# A Minibinder on the Sheet of a CopG Family Regulator

The binder covers a largely hydrophobic β-sheet face on a bacterial CopG family transcriptional regulator. A long binder helix lies across this face, while an extended stretch of the binder pairs with a strand at its edge. Every structure and binding outcome described here is computed rather than measured.

Target: MSKHILAILVGKRKETAVNVQKILTGWGCMIKSRLGLHDGTLDKCSESGLIILELVGELEKMEELHRKLELLEDVHAKLVSLTLDK

Starting binder, 94 residues: DDDDEEAIILAAILLVAIAIIYLEENGIEVSDELKLKLDPDAPGSPITATFGDYTLEGFNISFDKETKILYQTIRLPDGEEIPKAAEVDEYRNQ

Predicted structure:
Amino acid sequence: MSKHILAILVGKRKETAVNVQKILTGWGCMIKSRLGLHDGTLDKCSESGLIILELVGELEKMEELHRKLELLEDVHAKLVSLTLDK
Amino acid sequence: DDDDEEAIILAAILLVAIAIIYLEENGIEVSDELKLKLDPDAPGSPITATFGDYTLEGFNISFDKETKILYQTIRLPDGEEIPKAAEVDEYRNQ
Repeated sequence: MSKHILAILVGKRKETAVNVQKILTGWGCMIKSRLGLHDGTLDKCSESGLIILELVGELEKMEELHRKLELLEDVHAKLVSLTLDK
Repeated sequence: DDDDEEAIILAAILLVAIAIIYLEENGIEVSDELKLKLDPDAPGSPITATFGDYTLEGFNISFDKETKILYQTIRLPDGEEIPKAAEVDEYRNQ
């Protein structure tokens, strides 16, 4: 079984998080789940630092989303394929 | 059993994301392929993510369906163990 995961590191500036959300809103049909992390370096009032998406659909579209996120300042995204060995 | 599989899949997703961050923080280029090994026949057994010579493990995995919080302890390649809690939003339910 294969899964596609997009890990997104988002800079601390408020504008950066807004720009990421604008992009993700337009791609919601390809997002099965979103994981939001709390770690020891962030509290609930701070800007999001890490977003993890489980994607569904065409790989070409997933790569397009990856490229759009990579164009943003202070955003780093990595699209990876996972093979689950059951 | 289906509930255990969902928790393990979510844990695998979180483990890979943490692996990516760890590798990049240490200046190691992350490829597009990470190998992940699960053993669903042994609940509570660690899952592993391997990239080159680096291995991370996830264990103590549970998913609370009422709160939508995934719990996992992650062992880094240097042996440090960090507990993580991740809020899970199901964006598409169709």

Each candidate carries mutations in the binder and is compared with the parent, the best design so far. Mutations are discarded unless the candidate becomes the new parent.

## A17->L/L34->V/Y91->F

Binder A17 rests on target I52, and L34 grazes target L82. Y91 lies against target I31 and shares a backbone hydrogen bond with target K32. Together, the mutations are predicted to disfavor binding. No reliable pose emerges. Leucine may crowd a space suited to alanine, though its effect is not isolated.

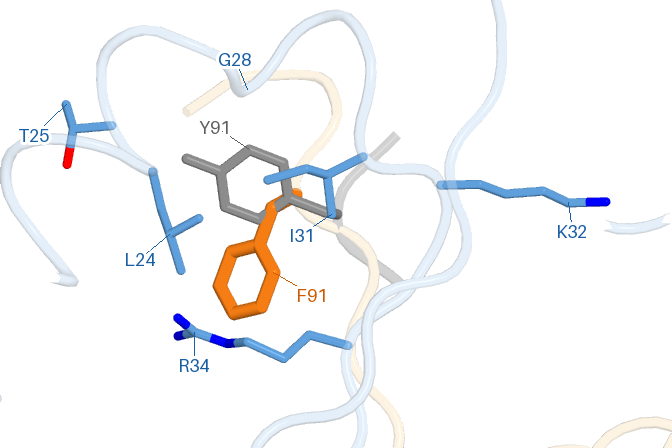
Y91->F near target I31, K32 and R34, with the old side chain gray, the new one orange and target residues blue. In every panel, a dashed line is a polar contact in that particular model; some don't hold up in repeat predictions, and the text doesn't count them.

## L38->F/R92->K

Binder L38 contacts target L84, and R92 hydrogen-bonds to target K32 through the backbone. The pair pushes predicted binding downward, leaving the binder's placement uncertain. Both mutations are conservative, and the parent's contacts do not explain the loss.

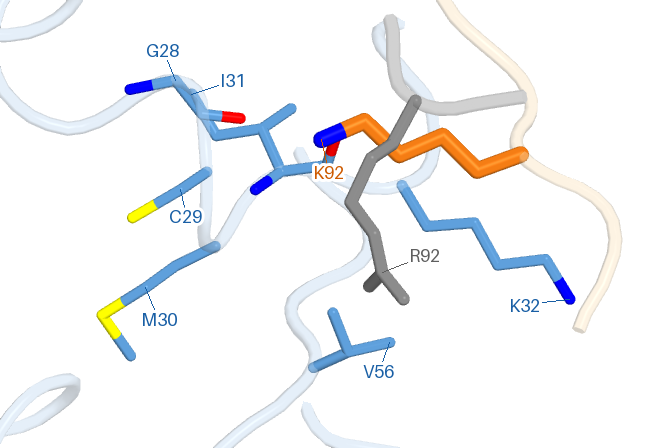
R92->K, laid onto the parent's pose, near target I31, K32 and V56.

## E5->N/L38->N/R92->W

Binder E5 has no stable partner, L38 meets target L84, and R92 pairs with the backbone of target K32. Once these mutations are made, the modelled interaction is undermined. The complex is poorly defined, perhaps because polar asparagine suits the target leucine badly or tryptophan is hard to accommodate.

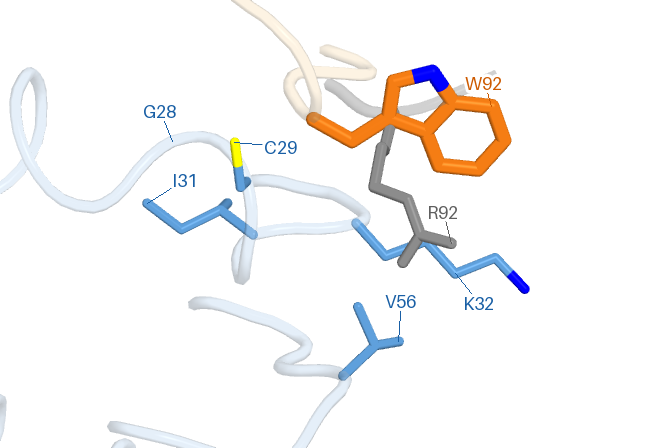
R92->W beside target G28, I31 and K32.

## V16->D/E24->T/L38->F

Binder V16 and L38 lie against target L82 and L84, respectively, while E24 hydrogen-bonds to target H76. Predicted binding goes down, and no convincing pose is found. Aspartate at 16 is a plausible cause, since burying a charge against leucine costs hydration without supplying a partner.

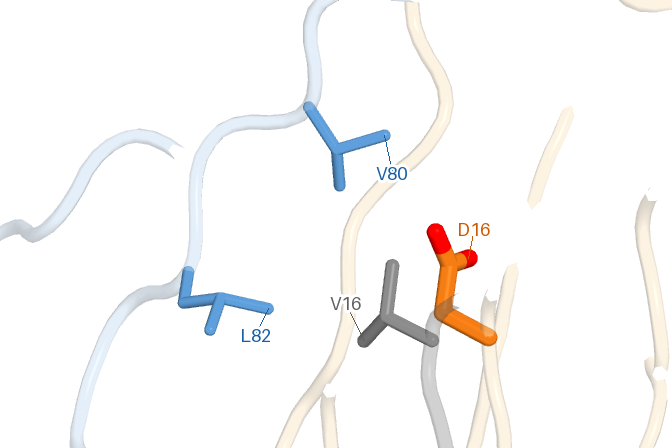
V16->D facing target V80 and L82.

## I13->V/K84->R

Binder I13 sits against target I5 and E54, and K84 only brushes target D39. The candidate is modelled as a compromised binder, without a settled position. Arginine keeps the charge, whereas valine removes a carbon and may loosen the fit of the helix.

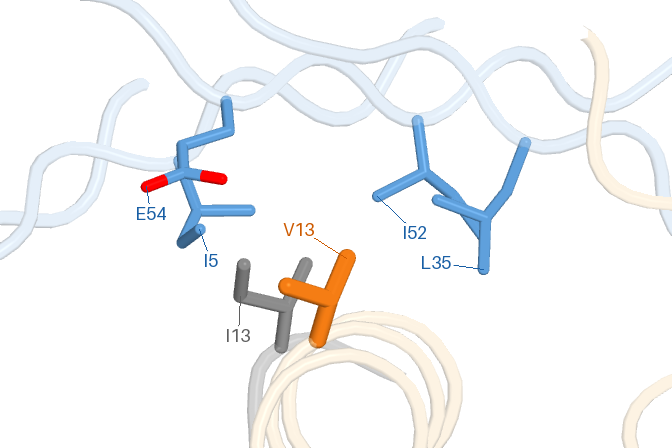
I13->V among target I5, L35, I52 and E54.

## D32->E/E87->Q

Binder D32 has marginal contact with target S81. E87 pairs with the backbone of target G36 and both touches and hydrogen-bonds to target H38. The predicted change in binding is a decrease. No dependable pose results, but neutral glutamine may be a poorer partner for the histidine than a carboxylate.

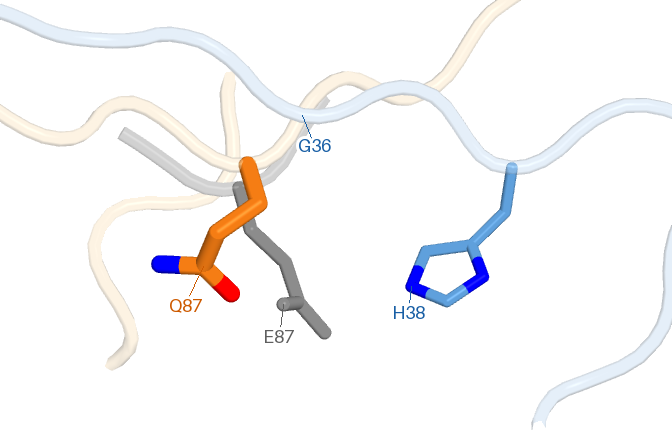
E87->Q, laid onto the parent's pose, beside target G36 and H38.

## E5->R/L36->H/A86->F

Binder E5 makes no lasting contact, L36 leans on target L84, and A86 rests on target L35. These mutations disfavor binding in the prediction, and the docking becomes uncertain. Histidine may be too polar for its site, or phenylalanine too large so near the paired strands.

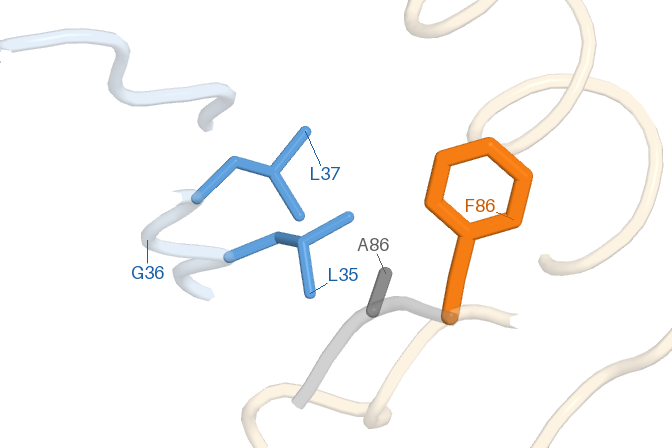
A86->F next to target L35, G36 and L37.

## L10->F/D32->S/A86->K

Binder L10 skims target S33 and L35, D32 skims target S81, and A86 contacts target L35. The combination drives computed binding downward and yields no trustworthy pose. Lysine, like phenylalanine before it, may overfill the space at 86, although the other mutations could contribute.

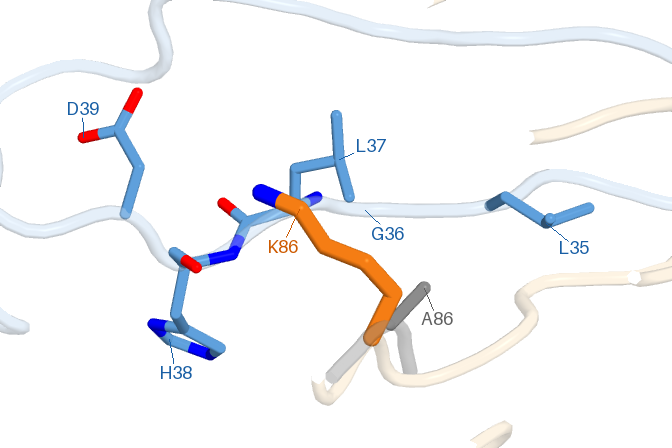
A86->K, laid onto the parent's pose, along target L35 through D39.

## I13->V/I18->N

Binder I13 engages target I5 and E54, while I18 lightly touches target L37. With both replaced, the predicted interaction is weakened and the placement unresolved. Each mutation removes hydrophobic surface from the helix. A second decline involving V13 suggests that isoleucine fits better, without proving it.

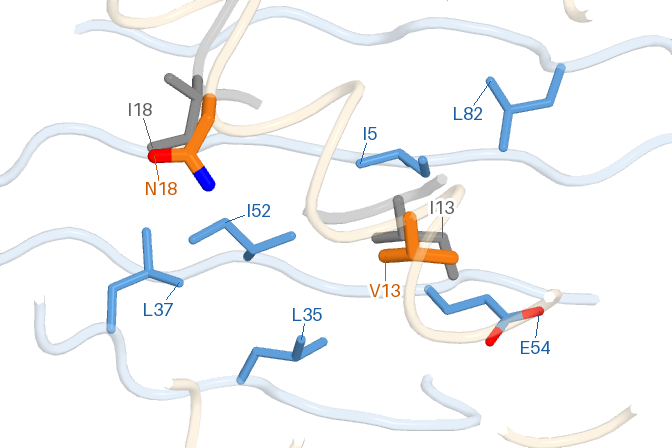
I13->V and I18->N opposite target I5, L35, L37 and I52.

## I21->K/D32->E/A86->G

Binder I21 meets target L50, D32 grazes target S81, and A86 meets target L35. Binding is expected to fall, and no clear arrangement appears. Lysine presumably brings charge into a nonpolar patch, while glycine loses the methyl contact and may loosen the strand.

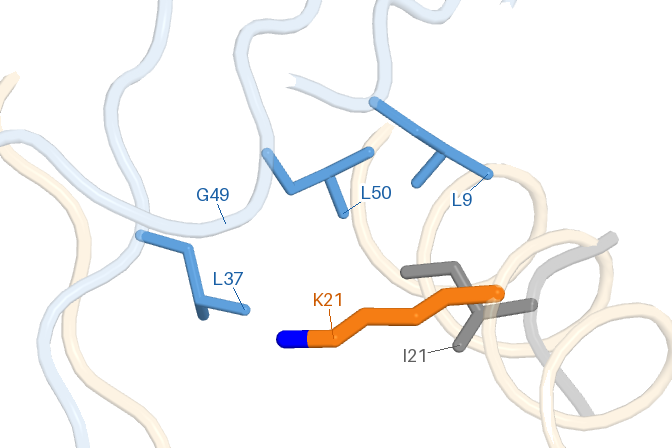
I21->K near target L9, L37 and L50.

## L10->N/D89->A

Binder L10 is just within reach of target S33 and L35, and D89 shares a backbone hydrogen bond with target R34. This candidate is predicted to be a poorer binder, with no reliable pose. Alanine can make the same backbone bond, so the cause may be lost attraction to the arginine or lost hydrophobicity at 10.

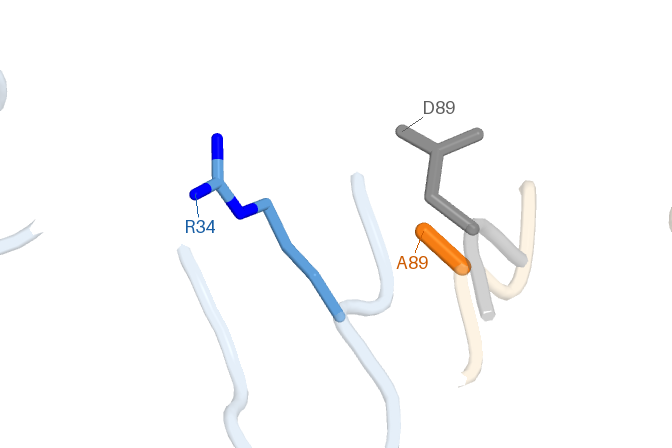
D89->A, laid onto the parent's pose, beside target R34.

## L14->T/L34->F/L36->E

Binder L14 brushes target L35, L37 and I52, and L34 brushes target L82. L36 sits firmly on target L84. The computed effect is a decrease in binding, with the complex ill defined. Glutamate at 36, like the earlier histidine, probably matches the hydrophobic surface poorly.

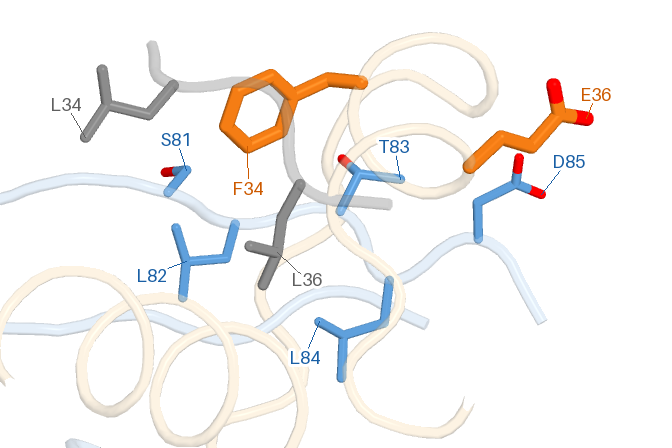
L36->E and L34->F, laid onto the parent's pose, along target S81 through D85.

## L10->V/A86->G/V88->A

Binder A86 and V88 both contact target L35, which L10 touches lightly along with target S33. The mutations are predicted to work against binding, and the binder finds no definite position. All shorten side chains around the same leucine, probably leaving it poorly covered.

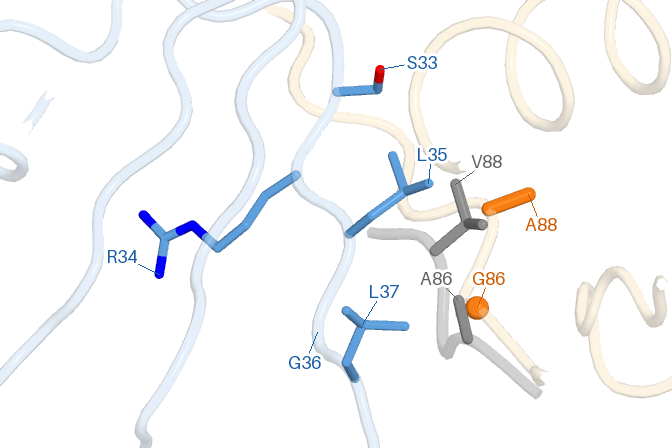
A86->G and V88->A, laid onto the parent's pose, along target S33 through L37.

## P40->N/K84->E

Binder P40, in a loop, has no consistent partner, and K84 only grazes target D39. This pair pushes predicted binding sharply upward, and the candidate becomes the parent.

E84 hydrogen-bonds to target T41 and rests on target L42, while N40 still lacks a steady contact. Binder I9 gains target K3 and L84, and L34 gains target V80. Binder I13 loses its contact with target E54, L36 its packing on target L84, and E87 its hydrogen bond to target H38.

The new hydrogen bond may help, or removing proline may free the loop and let the neighboring strand settle. Neither mutation is tested alone.

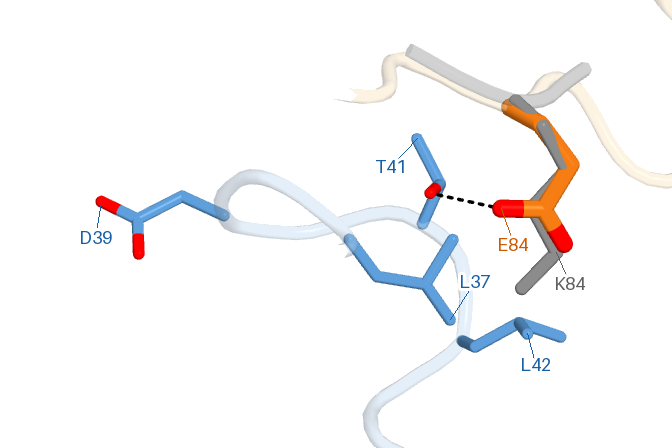
K84->E near target D39, T41 and L42.

## V16->A/L38->A/E84->K

Binder V16 contacts target L82. L38 touches target L84 and, in this parent, pairs with the backbone of target D85. E84 engages target T41 and L42. Once the mutations are made, the modelled interaction is strengthened, and all are carried forward.

Both alanines keep their predecessors' contacts, and K84 retains target L42 but not the bond to T41. Binder I13 regains target E54, while binder I9, K35 and I82 lose target L84, T83 and L42, respectively. Smaller side chains may let the binder seat more comfortably. Glutamate at 84 appears dispensable here, which hints that N40 matters in the preceding gain.

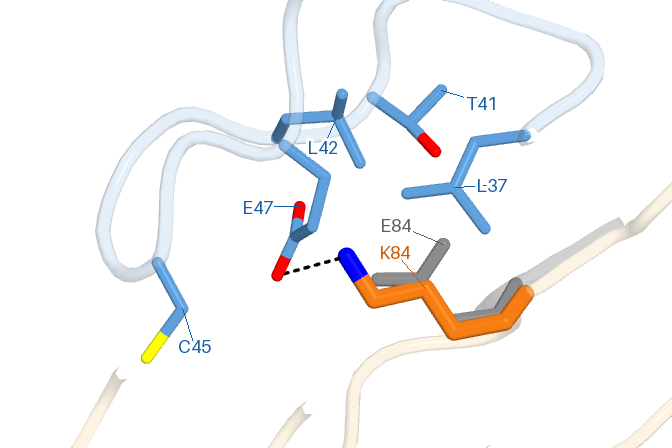
E84->K near target T41, L42 and E47.

## A38->F/K84->V/Y91->D

Binder A38 contacts target L84 and the backbone of target D85, and K84 lies on target L42. Y91 covers target I31 and pairs with target K32. Predicted binding drops, so the parent stands.

F38 only brushes target D85, V84 shifts to target T41, and D91 keeps the backbone bond but leaves target I31. Binder V88 gains target L35, which seemingly cannot offset the lost packing and strand pairing.

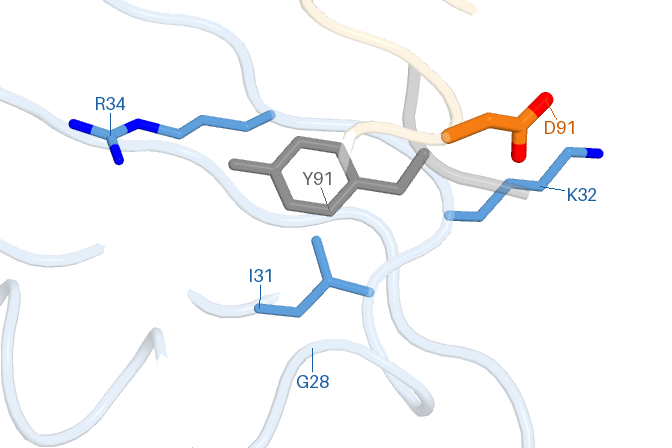
Y91->D beside target I31, K32 and R34.

## L10->I/N40->P

Binder L10 skims target S33 and L35, and N40 now touches target K86. The candidate behaves as a weaker binder in the prediction and is set aside.

I10 packs against target L35, and P40 still reaches target K86. Binder E33, L34 and D39 gain target T83, L82 and K86, respectively, but binder I9 loses target M1 and A12 loses target L84. The decline fits an unfavorable loop constraint from proline, although I10 could also be displacing the helix.

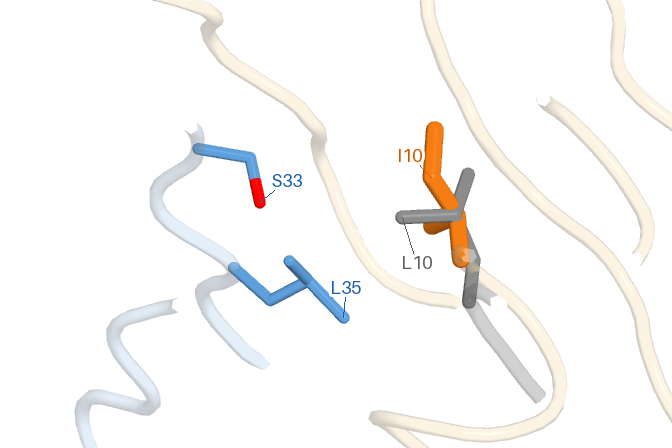
L10->I facing target S33 and L35.

## D32->E/A38->Y/E87->D

In this parent, binder D32, A38 and E87 form backbone hydrogen bonds with target S81, D85 and G36, respectively, and A38 also touches target L84. The predicted change in binding is an increase, and the mutations are kept.

All those backbone bonds persist, though Y38 gives up target L84. D87 adds a hydrogen bond to target H38, and binder E24 again bonds to target H76. The shorter acid may present its carboxylate better to the histidine, but the credit cannot be divided. The contacts do not explain why tyrosine is accommodated at 38 when candidates with phenylalanine decline.

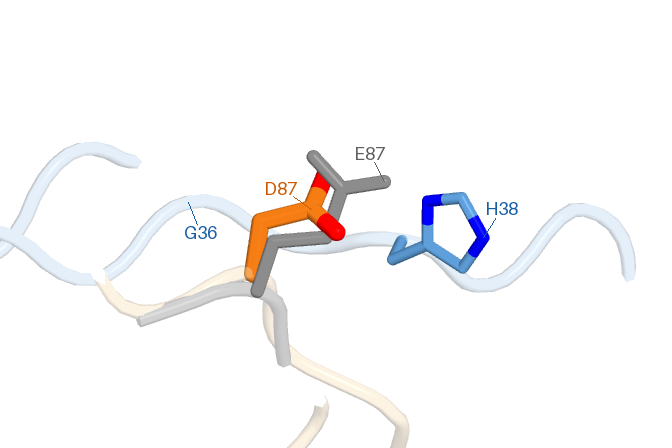
E87->D beside target G36 and H38.

## The resulting design

This last candidate is the best overall, with a confidently modelled interface and predicted binding far better than the start. Its net mutations are V16->A/D32->E/L38->Y/P40->N/E87->D.

Final binder: DDDDEEAIILAAILLAAIAIIYLEENGIEVSEELKLKYDNDAPGSPITATFGDYTLEGFNISFDKETKILYQTIRLPDGEEIPKAADVDEYRNQ

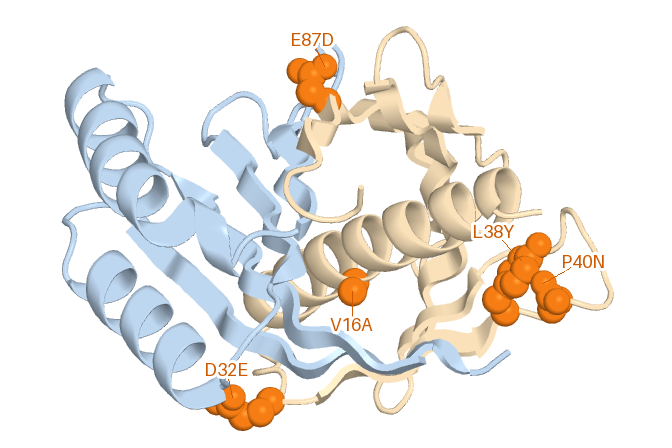
The final complex, with the target pale blue, the binder pale orange and side chains that differ from the start as orange spheres.

## What the target wants

The predictions favor a nonpolar helix face on the sheet. Binder I9, I13, I20 and I21 supply bulk against target residues including M1, I5, V80 and L50, while alanines at 12, 16 and 17 fit over target L84, L82 and I52. Acids suit the rim: binder E5 forms a salt bridge with target K86, E24 and E29 do so with target K78, and D87 hydrogen-bonds to target H38.

Backbone pairing holds both flanks. Binder residues 32, 34, 36 and 38 run along target S81, T83 and D85, and binder residues 85, 87, 89 and 91 along target H38, G36, R34 and K32. Here the models favor leucine at 36, alanine at 86 and tyrosine at 91, with asparagine in the loop at 40.

Since mutations always come in groups, the cautions are inferences. The predictions argue against charge at 16, 21 or 36, trimming I13, replacing L10, glycine or large side chains at 86, and proline at 40.